Biochemist: The target is a bacterial GST N-terminal domain-containing protein: MSETQEVTVYSRNHCPYCDQVKKYLQTNNIEYVEKNVELNEAFAEELWNMGMQSVPVTVIGENKILGMNVTKFKQVLNL

The starting design is an 80-residue minibinder: SHNGLSVAAAAEIGTAEVDRLVREFRASGLSKSEAKLVIFLFMTRVYAFLKERFSDDEIDEVMDTLHARFRELMRDYKDR

In silico complex, binder last:
Amino acid sequence: MSETQEVTVYSRNHCPYCDQVKKYLQTNNIEYVEKNVELNEAFAEELWNMGMQSVPVTVIGENKILGMNVTKFKQVLNL
Amino acid sequence: SHNGLSVAAAAEIGTAEVDRLVREFRASGLSKSEAKLVIFLFMTRVYAFLKERFSDDEIDEVMDTLHARFRELMRDYKDR
């Protein structure tokens, strides 16, 4: 299987579900990079190019998880 | 038992709101970049609303519909 699995969380300020995703990943010891769309328009463009226009979105390899979806997180992260 | 919001109805209402918002962007003269930022704010709040009422699969269905509609409408949005 792939040795490396990048986890990226697209977020914004004042976003409770963004906070829930980050807490979920932290609690499960999953390292991630945060891309706050308010800090850099390039991050918003990345989401648009993937067909997404909301946050949070968590990208794990080729998987894109919208919102705080525990079922998909467990499936994709093998938890 | 007779006042539930269905997935189909949520998608129809949401689509009407998407169309209205894009018309407002044009009327107000927002740039495409500015419009995209407003879209992220709007859709993030839509997600929060749906999360209180629907399962994750149902949420994905509605959000995919709205994402697709925004992508369609913004494709022809002039950047100035």
């Amino acid at each position: 299987m792939s040795e490396t699995q990048e986890v990226t969380v697209y977020s914004r300020n004042h976003c409770p579900y963004c906070d829930q995703v980050k807490k979920y990943l932290q609690t499960n010891n999953i390292e991630y990079v945060e891309k706050n769309v308010e800090l850099n328009e390039a991050f918003a463009e990345e989401l648009w190019n993937m067909g997404m226009q909301s946050v949070p979105v968590t990208v794990i390899g080729e998987n894109k998880i919208l919102g705080m979806n525990v079922t998909k997180f467990k499936q994709v992260l093998n938890l | 038992s007779h006042n539930g919001l269905s997935v189909a109805a949520a998608a129809e209402i949401g689509t009407a709101e998407v169309d209205r918002l894009v018309r407002e962007f044009r009327a107000s003269g927002l740039s495409k970049s500015e419009a995209k930022l407003v879209i992220f704010l709007f859709m993030t709040r839509v997600y929060a609303f749906l999360k209180e009422r629907f399962s994750d699969d149902e949420i994905d269905e509605v959000m995919d519909t709205l994402h697709a509609r925004f992508r369609e409408l913004m494709r022809d949005y002039k950047d100035r």

How does it sit on the target?

Structural biologist: The complexes are modeled, so both the structures and the binding outcomes are predictions, not measurements. The binder uses its second and third helices. On helix 2, K36 forms a salt bridge with target E45, F40 lies against target A44, L47 and the Q53 to V55 loop, and Y47 and K51 meet target Y17. Helix 3 reaches target W48, Q53, L66 and N69.

Biochemist: What happens with T44S and R45E, both in binder helix 2?

Structural biologist: The variant ranks higher and becomes the working design. T44 packed against target V55 and hydrogen-bonded to its backbone, whereas the smaller serine only grazes target R12 and V55. Neither side chain at 45 makes a lasting contact. Elsewhere, binder F40 gains packing with target V37 and binder F70 with target Q53, while binder H67 loses hydrogen bonds to Q53. These mixed shifts don't clearly explain the gain, and neither change can take sole credit.

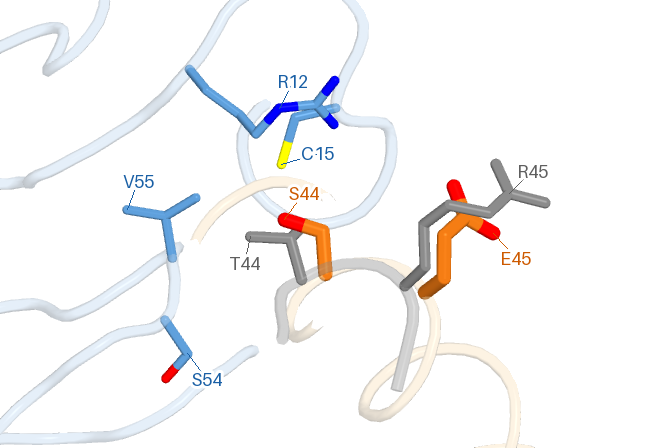
T44S and R45E near target R12, C15, S54 and V55, with old side chains gray, new ones orange and target residues blue. Here and below, any dashes link polar atoms that lie close in one sampled model; the description keeps to bonds found in a majority of the models.

Biochemist: And V38E in helix 2 with T65V in helix 3?

Structural biologist: Predicted binding is about the same, so neither is kept. Neither position engages the target steadily, before or after.

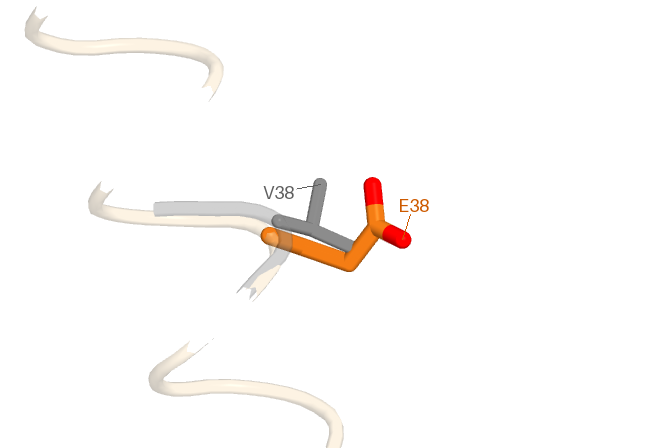
V38E, with no target residue close enough to draw.

Biochemist: What about R71L in helix 3?

Structural biologist: It ranks about level, and R71 stays. Arginine hydrogen-bonds to the backbone of target G51, while leucine rests against target W48, G51 and Q53. The added packing may offset the lost bond.

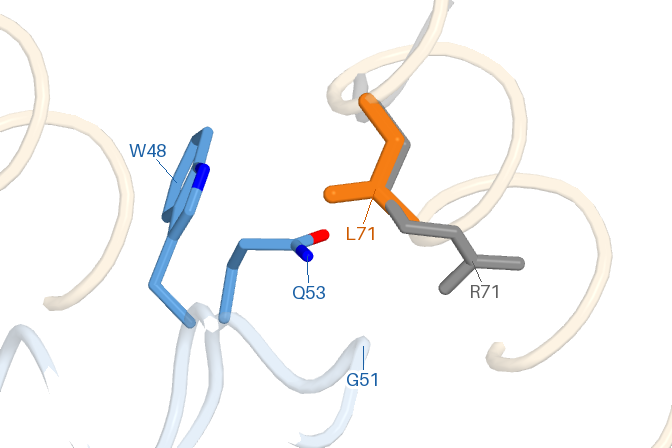
R71L beside target W48, G51 and Q53.

Biochemist: Suppose the change there is R71D, with K51I in helix 2?

Structural biologist: Predicted binding is weaker, and both are dropped. Isoleucine still meets target Y17 but cannot make lysine's hydrogen bond to the backbone of target M68. The short aspartate loses the bond to target G51 and only skims W48 and Q53. Binder Y47 gains contact with target L66, apparently too little to compensate, though either change could be responsible.

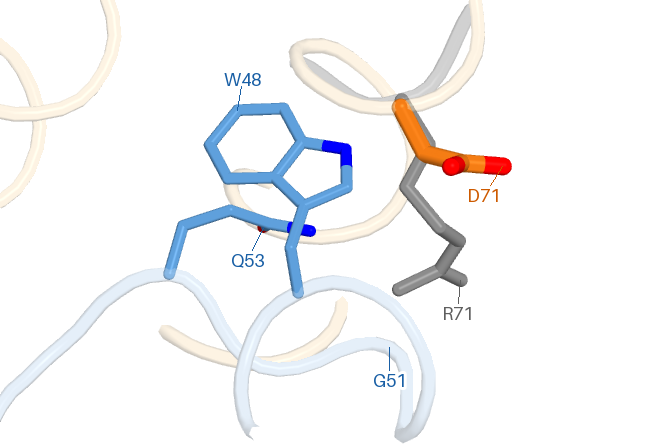
R71D beside target W48, G51 and Q53.

Biochemist: How does F40V in helix 2 fare?

Structural biologist: By the model it is more likely to bind, and V40 joins the working design. Valine keeps the ring's contacts with target V37, L47, Q53, S54 and V55, giving up A44. Backbone hydrogen bonds appear between binder K36 and target W48 and between binder L41 and target R12, and binder L37 reaches target V37, although binder S33, H67 and F70 lose contacts. A smaller hydrophobic side chain may let the helix settle more snugly.

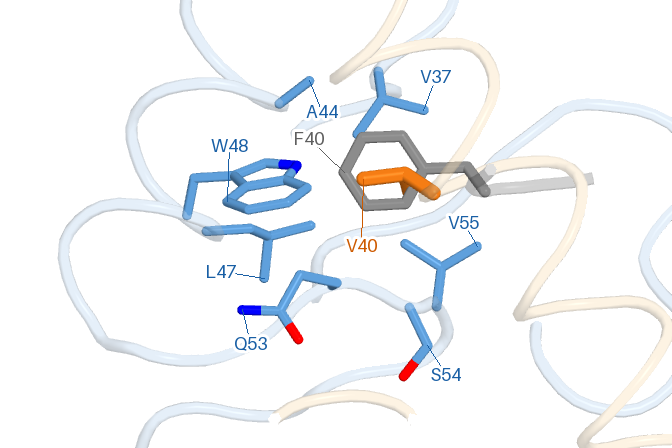
F40V among target V37, A44, L47, W48, Q53, S54 and V55.

Biochemist: What if E17A in helix 1 comes with V40F?

Structural biologist: That ranks lower and is set aside. Binder position 17 has no stable contact either way. The restored ring reaches target A44 and W48, but the contacts just gained by binder K36, L37 and L41 vanish. That points to the ring's bulk, though this variant doesn't isolate it.

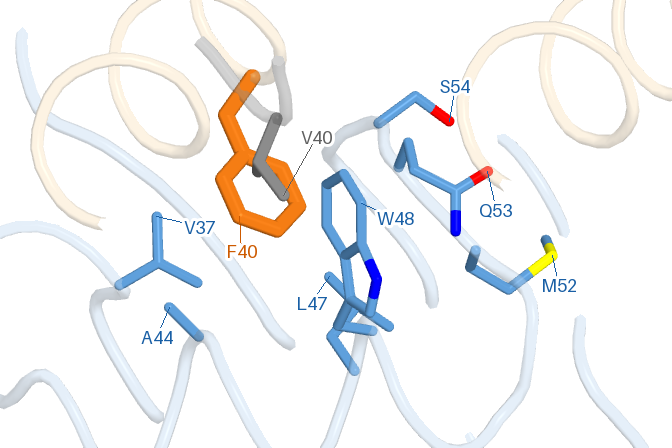
V40F among target V37, A44, L47, W48, M52, Q53 and S54.

Biochemist: What does E52P do in helix 2?

Structural biologist: The ranking hardly moves, and E52 remains. Both residues just brush target Y17. Proline often disrupts helices, but it may be tolerated this near the helix's end.

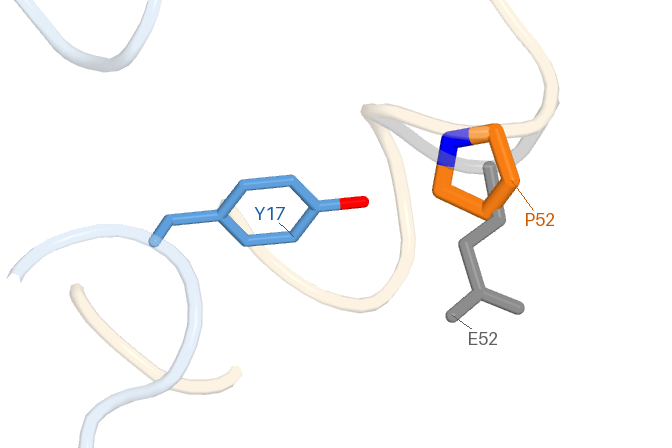
E52P next to target Y17.

Biochemist: And D56K in helix 3?

Structural biologist: Predicted binding is far weaker, so D56 stays. Aspartate sits against target N69, which lysine scarcely reaches. Binder K51 also loses its bond to the target M68 backbone, binder D60 its salt bridge with target K72, and binder M63 its packing against target L66. Reversing the charge may unsettle this whole edge of the interface.

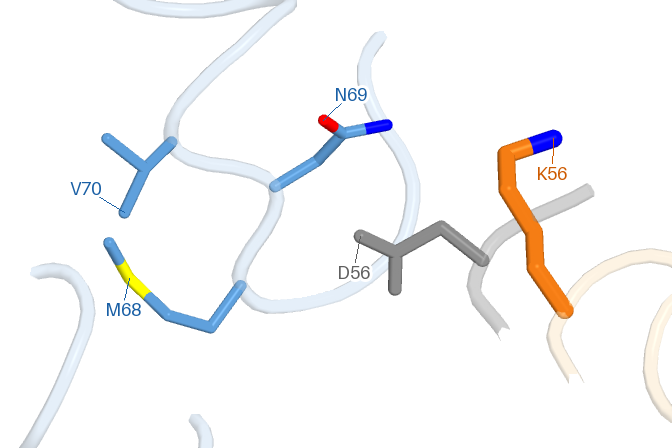
D56K near target M68, N69 and V70.

Biochemist: How about H67T, further along that helix?

Structural biologist: It ranks higher and is carried forward. In the working design, histidine simply leaned on target Q53. Threonine keeps that contact and adds a backbone hydrogen bond with Q53, while another forms between binder S44 and target S54. A compact polar residue plausibly fits this loop better than a ring does.

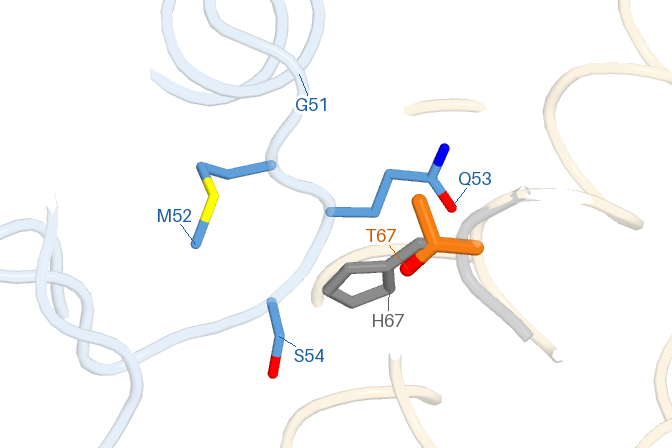
H67T beside target G51, M52, Q53 and S54.

Biochemist: What comes of A48V in helix 2?

Structural biologist: It is about as likely to bind, by the model, and isn't adopted. Both side chains lie against target Y17, so the extra bulk finds no new partner, and binder E52 loses a hydrogen bond to that tyrosine.

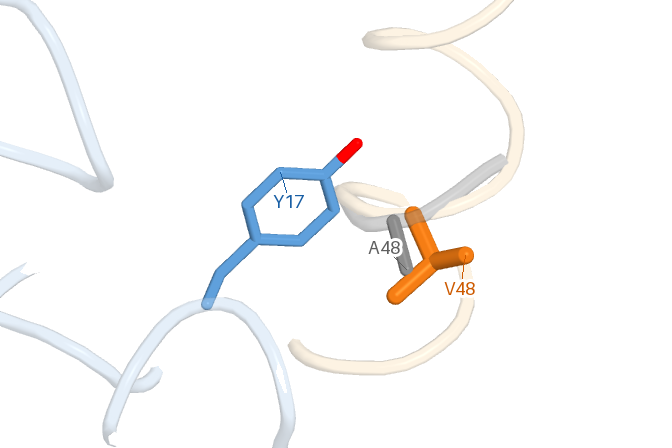
A48V next to target Y17.

Biochemist: And S44R in helix 2 together with D56Q in helix 3?

Structural biologist: The variant ranks far lower and is discarded. In the working design, S44 hydrogen-bonds with target R12 and S54 and touches V55, while binder D56 meets target N69. The variant can't be placed reliably, so its contacts are unknown. Arginine might crowd the site and repel target R12, but position 56 has already been sensitive on its own.

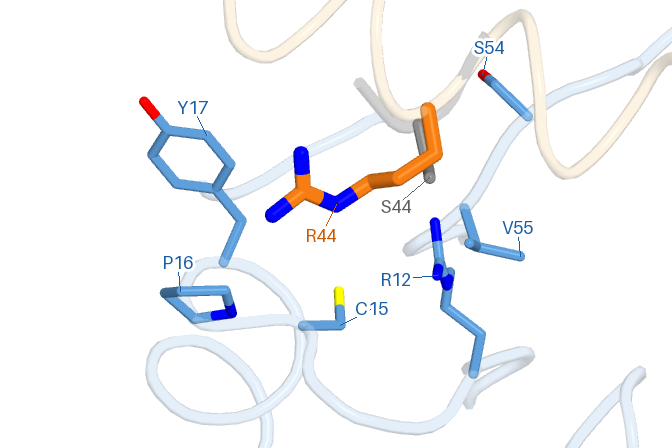
S44R near target R12, C15, P16, Y17, S54 and V55.

Biochemist: What about L41D and K51Q, both in helix 2?

Structural biologist: By the model, that is far less likely to bind, and neither is kept. L41 lay against target R12 and E38, and K51 engaged target Y17 and the M68 backbone. Again, no trustworthy arrangement emerges. Aspartate could sacrifice packing and repel target E38, but its effect can't be separated from the glutamine's.

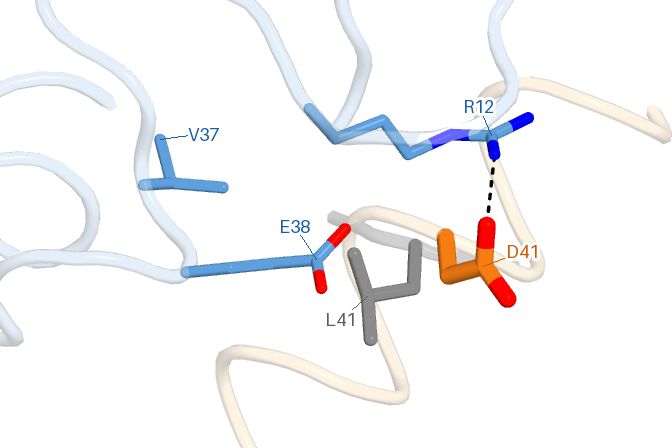
L41D near target R12, V37 and E38.

Biochemist: And L41I alone?

Structural biologist: Predicted binding is essentially unchanged, so leucine stays. Isoleucine keeps the packing against target R12, without the backbone hydrogen bond or the contact with target E38. A similar hydrophobic side chain seems to suffice.

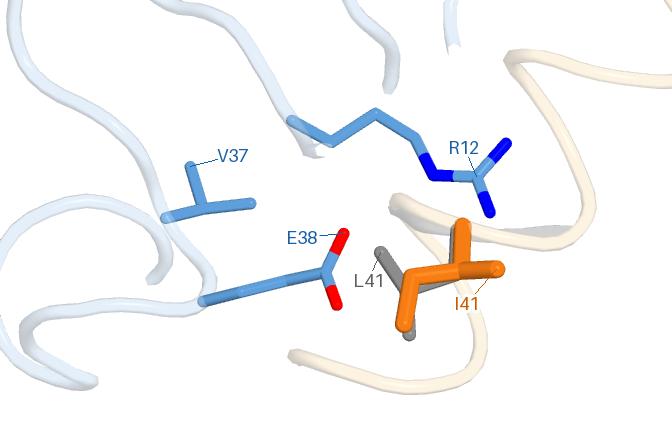
L41I near target R12, V37 and E38.

Biochemist: What does V40F do by itself?

Structural biologist: It ranks lower, and valine is retained. The ring picks up target A44, W48 and M52 but leaves V37 and V55. Binder R71 gains contact with target Q53, yet binder K36 and L41 again lose their backbone hydrogen bonds. That supports the idea that bulk here keeps the neighboring residues from seating.

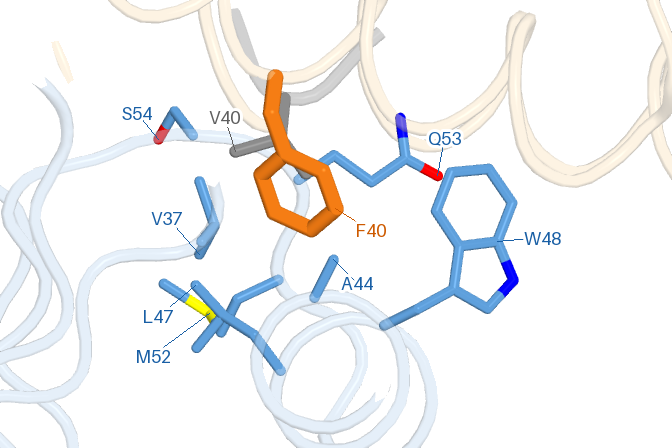
V40F among target V37, A44, L47, W48, M52, Q53 and S54.

Biochemist: How about L41K in helix 2 with M63K in helix 3?

Structural biologist: Predicted binding is much weaker, so both are dropped. K41 still lies against target R12 and E38, even forming a salt bridge with E38, and binder K63 still meets target L66. However, the backbone hydrogen bonds from binder positions 41 and 36 are gone. Placing charges where hydrophobic residues packed may cost more than the salt bridge returns, though neither change is isolated.

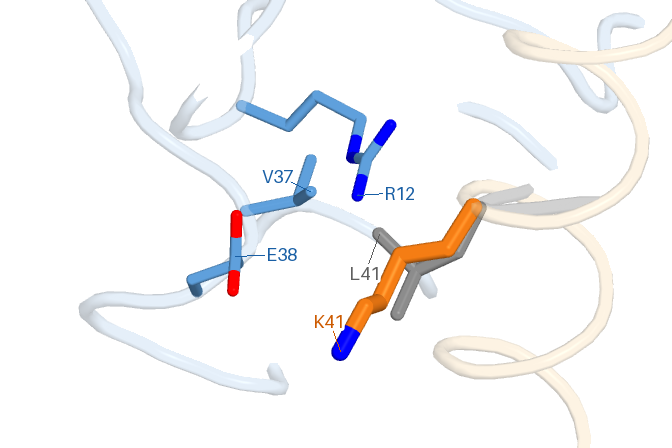
L41K near target R12, V37 and E38.

Biochemist: What happens with S33A, early in helix 2?

Structural biologist: It ranks about the same and isn't kept. Serine only grazes target E41 and alanine has no lasting contact, so there seems little to lose.

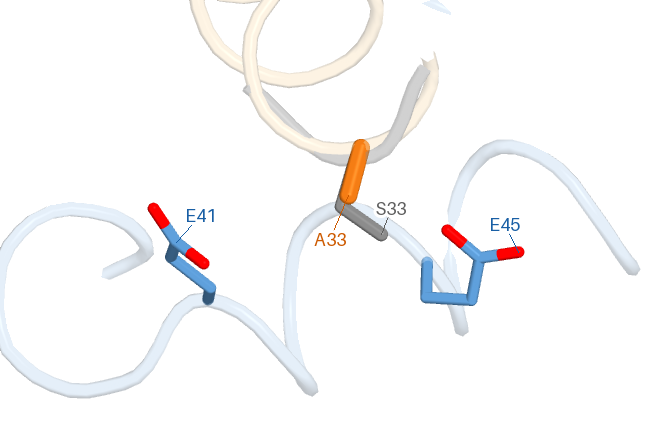
S33A near target E41 and E45.

Biochemist: And L37H, a turn along?

Structural biologist: Predicted binding holds level, and L37 remains. Leucine rests against target V37 and A44. Histidine keeps A44 and hydrogen-bonds to the V37 backbone, while binder V40 also reaches A44. It looks like an even trade.

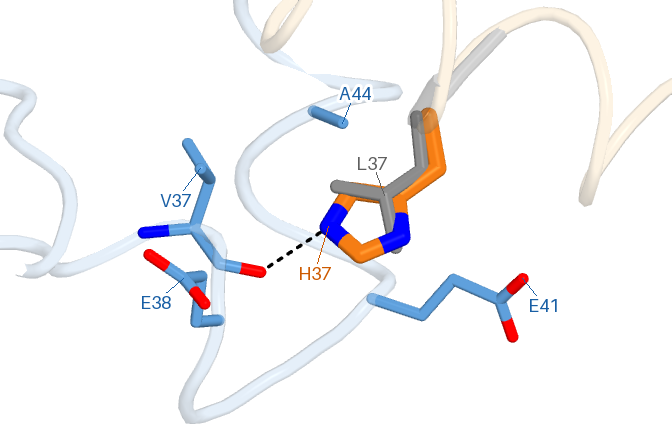
L37H near target V37, E38, E41 and A44.

Biochemist: What about S33R?

Structural biologist: By the model it is about as likely to bind, so serine stays. The longer arginine reaches target E41 more fully, but no salt bridge appears despite their opposite charges.

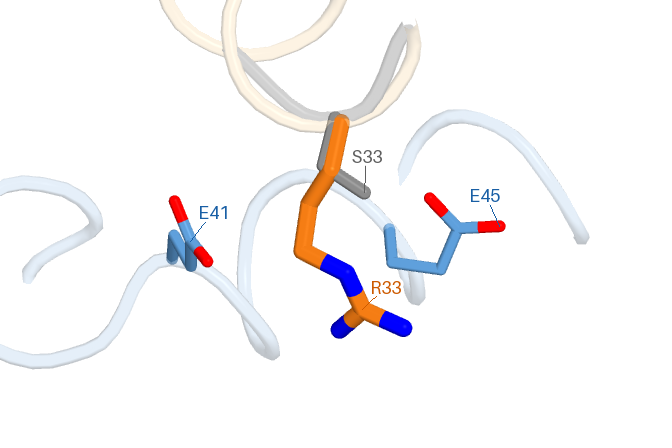
S33R near target E41 and E45.

Biochemist: Which design comes out best overall?

Structural biologist: The working design with F40V, T44S, R45E and H67T ranks far higher than the start, and its interface is predicted with confidence. In that complex, binder E45 forms a salt bridge with target R12, which wasn't evident when the change first appeared.

Its sequence is: SHNGLSVAAAAEIGTAEVDRLVREFRASGLSKSEAKLVIVLFMSEVYAFLKERFSDDEIDEVMDTLTARFRELMRDYKDR

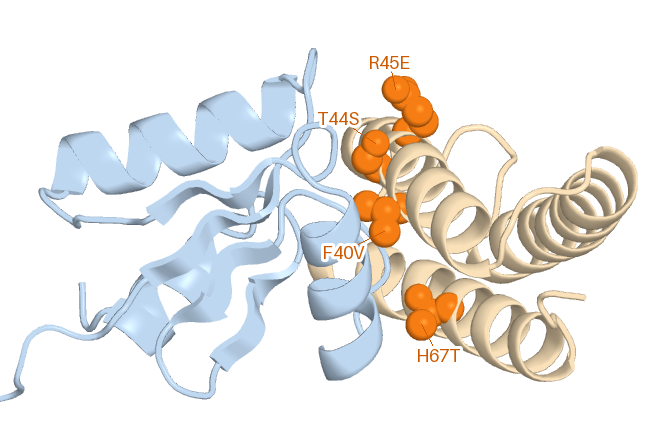
The whole final complex, with the target pale blue, the binder pale orange and side chains that differ from the start as orange spheres.

Biochemist: So what does this target want from a binder?

Structural biologist: The predictions favor compact side chains facing the target's Q53 to V55 loop: hydrophobic valine at binder position 40 and polar threonine at 67. Binder S44 and E45 offer target R12 a hydrogen bond and an opposite charge, though their separate worth is unknown. Beside them, position 41 suits leucine or isoleucine.

Around that center, the favored design holds target W48 with binder K36, I39 and M74, and pairs K36 with target E45. Binder Y47 and K51 pack against target Y17 and hydrogen-bond to the M68 backbone, while binder D56 meets target N69 and binder M63 covers target L66. The changes tried at binder positions 33, 37, 38, 48, 52 and 65 make little difference.

The predictions disfavor phenylalanine at 40 and, strongly, lysine at 56. They also disfavor K51I with R71D and, far more, S44R with D56Q, L41D with K51Q, and L41K with M63K. Those warnings apply to the pairs, but each puts a new charge into the interface, which suggests caution even where a salt bridge is available.